Binder design against EspC

The target is the excreted virulence factor EspC (type VII ESX diderm) from Clostridium, or possibly one domain of it.

Target sequence: MADTIKVSNELKNIANIIGEAAELVSNASKMYEQDFESFIGMYLGKAENDEKILANNFIKDLNTLSYFYGQAEYYVNYCLENLSAQDKEEAESYNANMV

Starting minibinder sequence: DVRRIRRRIIRRLFRVLRRFEDDSDLSDDGRELMEMIIDVFEDVFVEYFLDDDEDDEDEEEKYRRVRRRSRSRAERVKDHIEDGRDRIRRRLRR

Modelled complex:
Amino acid sequence: MADTIKVSNELKNIANIIGEAAELVSNASKMYEQDFESFIGMYLGKAENDEKILANNFIKDLNTLSYFYGQAEYYVNYCLENLSAQDKEEAESYNANMV
Amino acid sequence: DVRRIRRRIIRRLFRVLRRFEDDSDLSDDGRELMEMIIDVFEDVFVEYFLDDDEDDEDEEEKYRRVRRRSRSRAERVKDHIEDGRDRIRRRLRR
Repeated sequence: MADTIKVSNELKNIANIIGEAAELVSNASKMYEQDFESFIGMYLGKAENDEKILANNFIKDLNTLSYFYGQAEYYVNYCLENLSAQDKEEAESYNANMV
Repeated sequence: DVRRIRRRIIRRLFRVLRRFEDDSDLSDDGRELMEMIIDVFEDVFVEYFLDDDEDDEDEEEKYRRVRRRSRSRAERVKDHIEDGRDRIRRRLRR
């Protein structure tokens, strides 16, 4: 009970910290994508297909990383919502071992 | 028990992160960025959950310390993204 409240408050703080870091990285990725679209439009006649593919692959990597941040944030929120369920699962496992 | 709950959360989190990393279709550069991001998460959870407070450090001081360190590491990830952009820009200008 007190342990669950303490861990829940810690998870809220962790979620805030991770969310700020994720936002910083996400904003950098968005600025890169916008900046790159403008830059490509300026030099489109000079760029070869290989350079366009390289830029698009990097953008794909950034989108994958953004999804990865989302999975981590989802897990933290899942833990916040399910701390009581985790405690019950542990108690049930302990009782089963004692039978 | 707070220690048992914290360790369980960390184990489950990093199992999820490692599985996602293994299943990802990232380039070598993208995988390096992923490892840097995993390091940010590890620092936050380890510093907050497993590193008991220094003597005389209250919860607000701990929050600010971990937040500052996390932000610094996230800035390095951001710098790595910008370096990748600059490499591509140099190739496009040629």

All structures here, and all verdicts on whether binding rises, falls or holds, are computed rather than measured.

Problem: With the starting binder as the baseline, what do the helix 3 replacements E59R/I81E/R91Q do?

Solution: They are predicted to weaken binding greatly, and no reliable complex emerges. In the baseline, I81 rests on target L62, R91 lies against target L54, and E59 only grazes the surface. Burying a charge at position 81 is a plausible cause, though it is not tested alone.

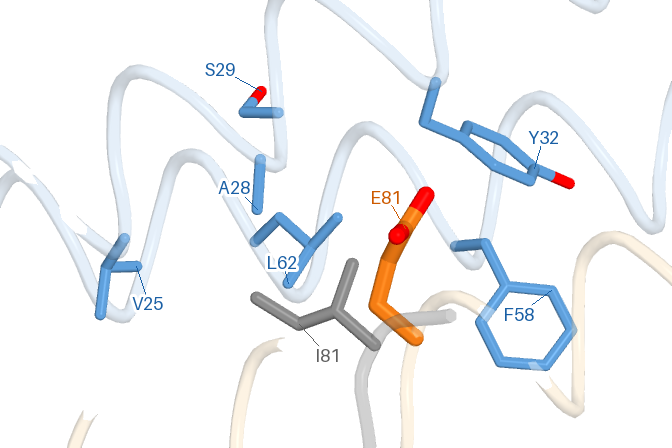
I81E near target Y32, F58 and L62, with the old side chain gray, the new one orange and target residues blue. The close-ups each come from a single predicted structure, whose polar contacts are dashed; the text goes by what most predictions agree on, which may be fewer bonds.

Problem: How does D1W/I9T, at the binder's N-terminus and in helix 1, fare?

Solution: Binding is predicted to diminish. W1 finds no lasting partner. I9 touches target L11, whereas T9 meets target C79, and binder I5 loses target V7. The smaller, polar threonine may suit this nonpolar patch poorly.

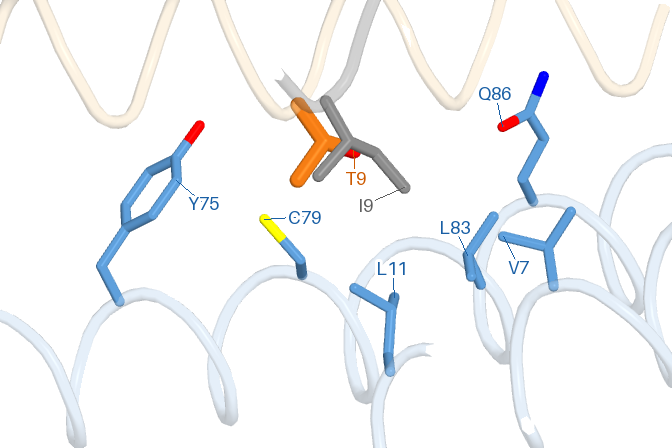
I9T with target V7, L11 and C79.

Problem: What follows from R8N/L92F, in helices 1 and 3?

Solution: Predicted binding is about the same, and the baseline stays. Where R8 makes only glancing contact, N8 hydrogen-bonds to target E92. F92 keeps target F39 but exchanges F36 and E51 for A47, suggesting room for another large hydrophobic side chain.

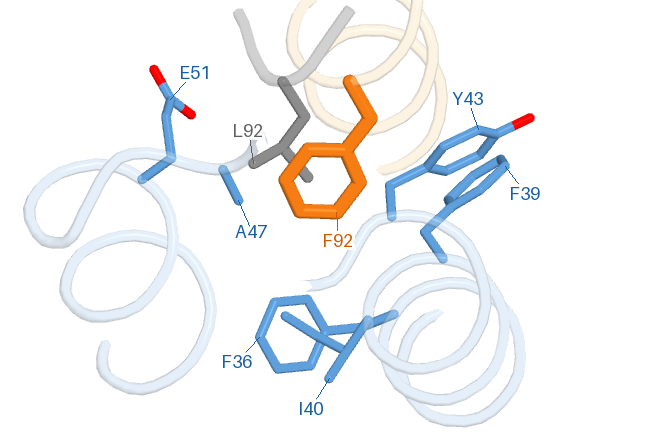
L92F with target F36, F39, A47 and E51.

Problem: What happens with G30N/Y48A/R71Y, across helices 2 and 3?

Solution: This design is predicted to weaken binding sharply, leaving no dependable pose. Baseline Y48 covers target E10, N13, I14 and I17 and hydrogen-bonds to N13, work that alanine cannot do. Crowding near target D61 at position 30, or disturbing R71's contact with target L24, could also contribute.

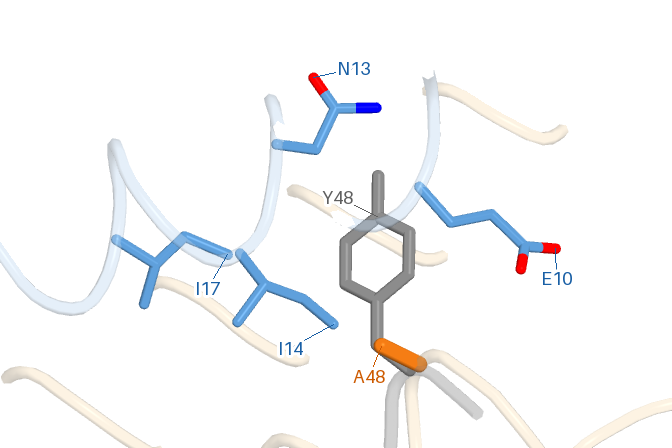
Y48A with target E10, N13, I14 and I17.

Problem: How does the binder respond to F41R/A74D/R89K, also in helices 2 and 3?

Solution: Binding is predicted to diminish greatly, and the binder cannot be placed with confidence. Baseline F41 sits against target I18 and A72, and binder A74 against target A21, so two charges probably land on nonpolar surface. K89 at least retains the charge that pairs R89 with target D35.

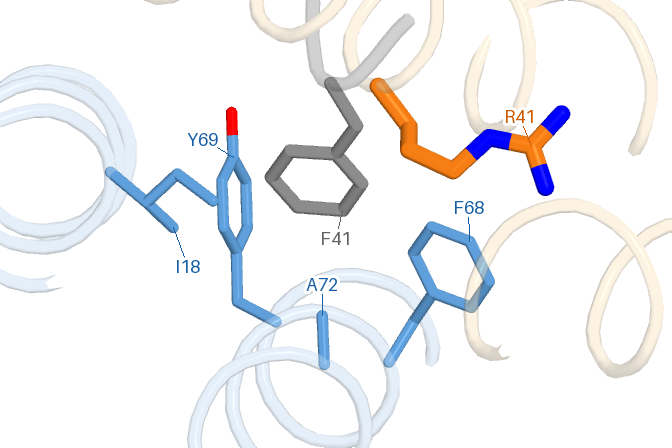
F41R, laid onto the earlier design's pose, with target I18, F68, Y69 and A72.

Problem: Does V2P/L26Y/V40A, spanning helix 1, the following loop and helix 2, shift binding?

Solution: It is predicted to leave binding roughly unchanged and is not adopted. P2 keeps target D3 but gives up K6 and V7, Y26 keeps target D61 and T64 but not L65, and V40 has little contact to lose. These positions appear fairly tolerant.

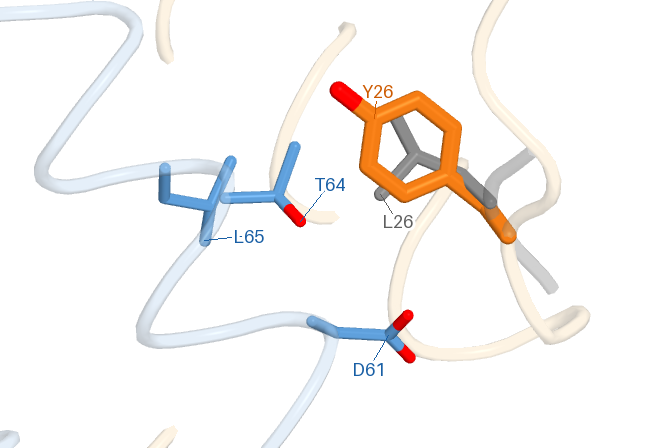
L26Y with target D61, T64 and L65.

Problem: What is the effect of M34F/Y48L/E59D, in helices 2 and 3?

Solution: The set is predicted to weaken binding. F34 meets target L65 and F68 just as methionine does, and D59 loses only a faint contact. L48, however, drops target E10, I17 and the hydrogen bond to N13, suggesting that hydrophobicity cannot stand in for tyrosine's reach and hydroxyl.

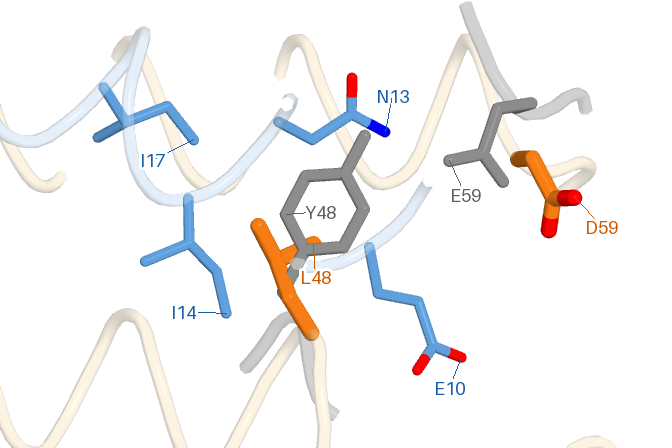
Y48L/E59D with target E10, N13, I14 and I17.

Problem: R6K/E75D preserves both charges, in helices 1 and 3. What results?

Solution: The pair is predicted to diminish binding. K6 maintains the salt bridge to target E10, but the shorter D75 scarcely reaches target L24. Binder I5, I9 and Y48 also lose target V7, L11 and I17, respectively. Despite gains elsewhere, side-chain shape seems to matter as well as charge.

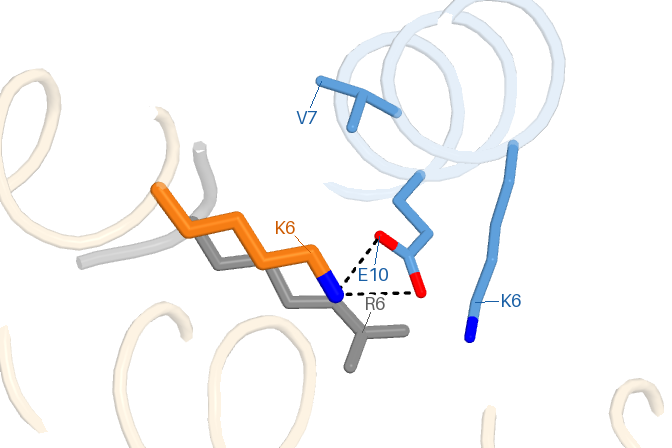
R6K with target K6, V7 and E10.

Problem: Where does D25V/R67K/R89V, in the loop after helix 1 and in helix 3, leave the binder?

Solution: Predicted binding holds about steady, so the baseline remains. K67 preserves the salt bridge to target E20 and the contact with I17. The valines forfeit bridges to target K60 and D35, while V89 picks up target F39. Those bridges may be dispensable, or their loss offset.

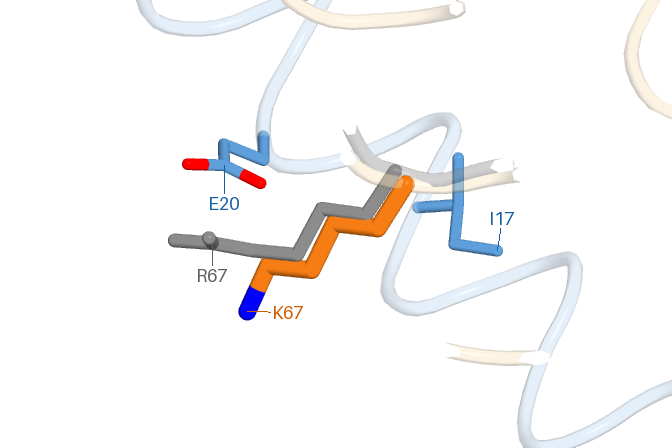
R67K with target I17 and E20.

Problem: What comes of F49P/R71E, in helices 2 and 3?

Solution: Binding is predicted to weaken severely, with no trustworthy bound arrangement. Baseline F49 lies on target E10, L11 and I14. Proline removes that ring and may distort the helix. E71 reverses a charge beside target L24 and could share the blame.

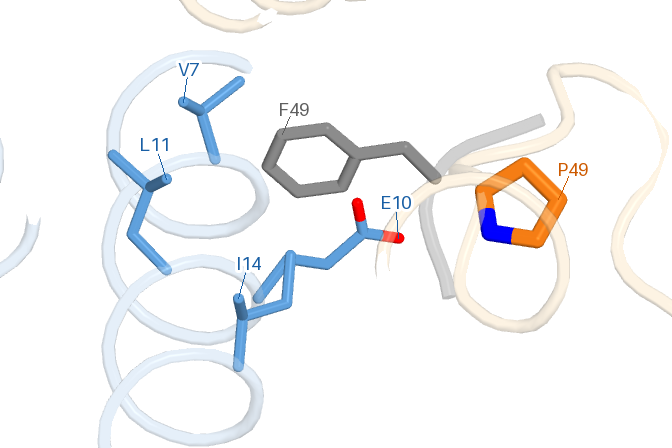
F49P with target E10, L11 and I14.

Problem: How does E21Q/M34K/G84H, in a loop and helices 2 and 3, compare?

Solution: It is predicted to boost binding greatly and becomes the baseline. G84 hardly reaches target F58, but H84 settles against target Y32 and F58 and hydrogen-bonds to Y32. Binder D29 and L33 also gain target F58. Q21 has no stable partner, and K34 keeps target L65 while losing F68. Filling the space beside the aromatic rings is the likeliest benefit, although no design isolates it.

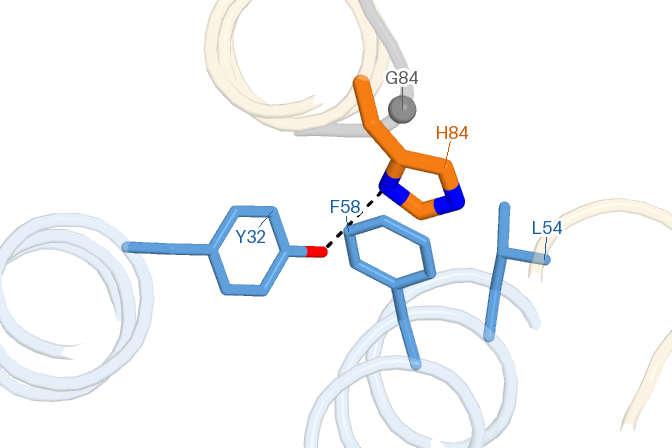
G84H with target Y32, L54 and F58.

Problem: On this baseline, what does A74K/I81L/R89K do in helix 3?

Solution: It is predicted to diminish binding steeply, even though K74 and K89 form salt bridges to target E20 and D35. I81 now contacts target A28, Y32, F58 and L62, and leucine lets go of Y32 and L62. Altered branching there, or lysine's bulk against target A21, may spoil the fit.

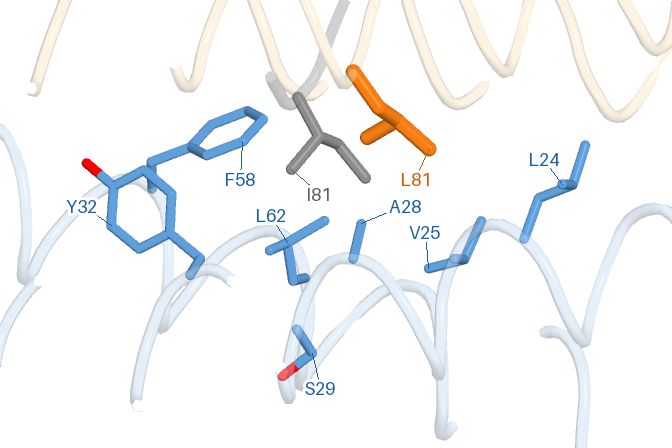
I81L with target A28, Y32, F58 and L62.

Problem: What about L13F/H80F, in helices 1 and 3?

Solution: These replacements are predicted to strengthen binding, and both enter the baseline. F13 keeps target Y75 and adds A72, while F80 reaches target F58, where histidine has no consistent contact. Both plausibly extend the nonpolar interface, and their shares cannot be separated.

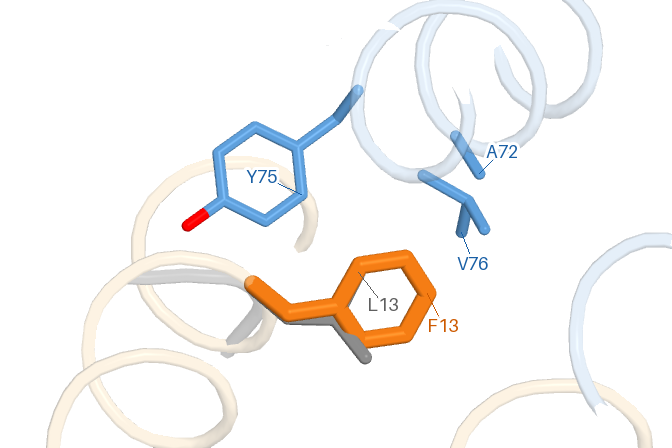
L13F with target A72, Y75 and V76.

Problem: How does I5E/Y48I/I81V, with one replacement in each helix, perform?

Solution: Binding is predicted to weaken greatly. I5 rests on target D3 and V7, whereas E5 lies near the similarly charged target D87. I48 loses target I17 and the N13 hydrogen bond, and V81 loses target L62. Repulsion and thinner packing may add up.

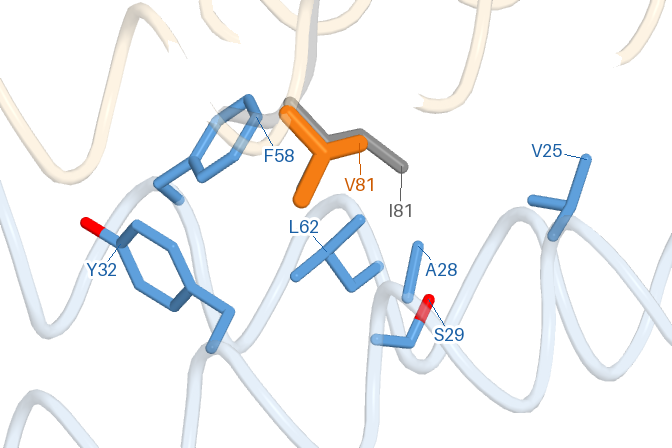
I81V with target A28, Y32, F58 and L62.

Problem: And what of R11H/F20L/I81V, in helices 1 and 3?

Solution: This design is predicted to diminish binding, which the contacts do little to explain. Position 11 has no steady partner either way, L20 still meets target Y67, F68 and Q71, and V81 keeps isoleucine's neighbors. Only binder V16's contact with target Y75 disappears.

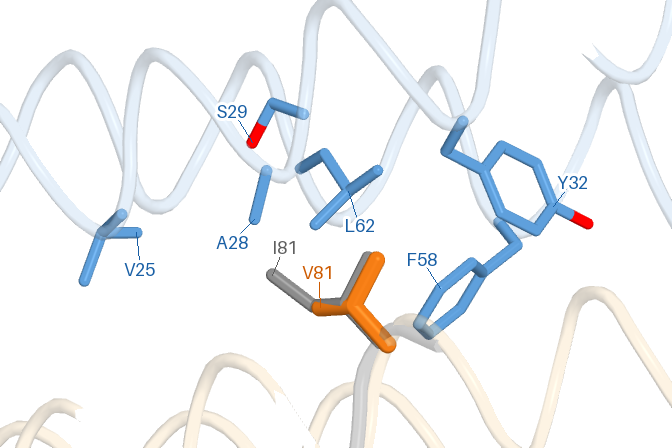
I81V amid target V25, A28, Y32, F58 and L62.

Problem: What does A74L/L92K bring to helix 3?

Solution: It is predicted to weaken binding. L74 touches target A21 and L24, as alanine does, but may crowd them. K92 abandons leucine's contacts with target F39, Y43 and E51 for a hydrogen bond to the backbone of target A47, probably a poor exchange.

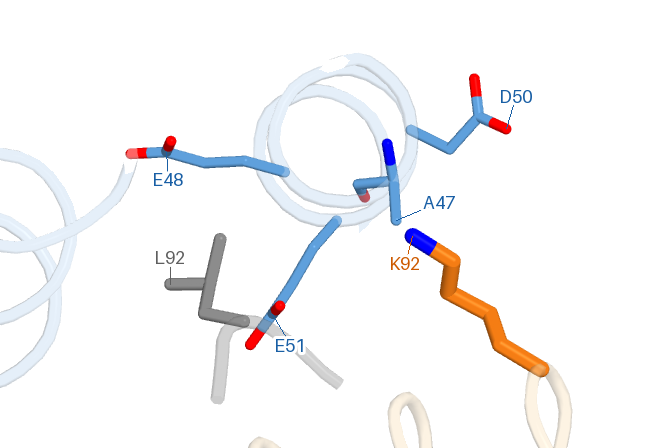
L92K, with the old binder laid onto the new pose, near target A47, E48, D50 and E51.

The best design overall carries L13F/E21Q/M34K/H80F/G84H. It is predicted to bind far more strongly than the start, with a confidently modelled interface.

Final sequence: DVRRIRRRIIRRFFRVLRRFQDDSDLSDDGRELKEMIIDVFEDVFVEYFLDDDEDDEDEEEKYRRVRRRSRSRAERVKDFIEDHRDRIRRRLRR

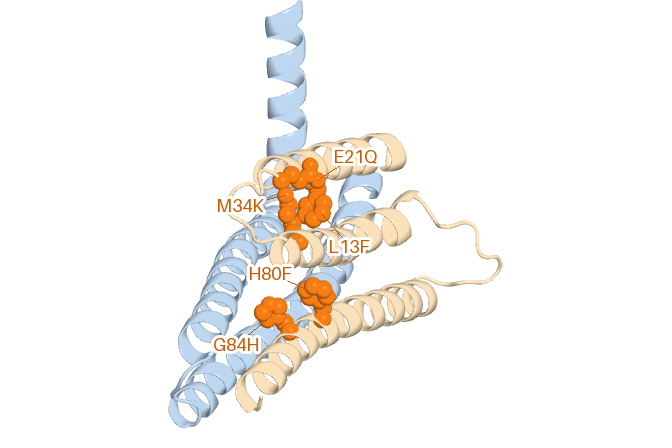
The final complex, with the target pale blue, the binder pale orange and side chains that differ from the start as orange spheres.

What, then, does this target want? The predictions favor broad hydrophobic packing with well-placed rings: binder H84 and F80 at the patch formed by target Y32 and F58, and binder F13 against target A72 and Y75. They also favor keeping binder F41, Y48 and F49 along the target helix from E10 to I18, with tyrosine supplying its hydrogen bond. Isoleucine appears to suit binder positions 5, 9 and 81, a small side chain position 74, and a large nonpolar one position 92.

Designs score worse in the predictions when they put charges on these nonpolar contacts, remove the ring at 48, enlarge position 74, reshape position 81 or place proline at 49, and extra salt bridges do not assure a gain. Because replacements always come in groups, each single-position preference remains an inference.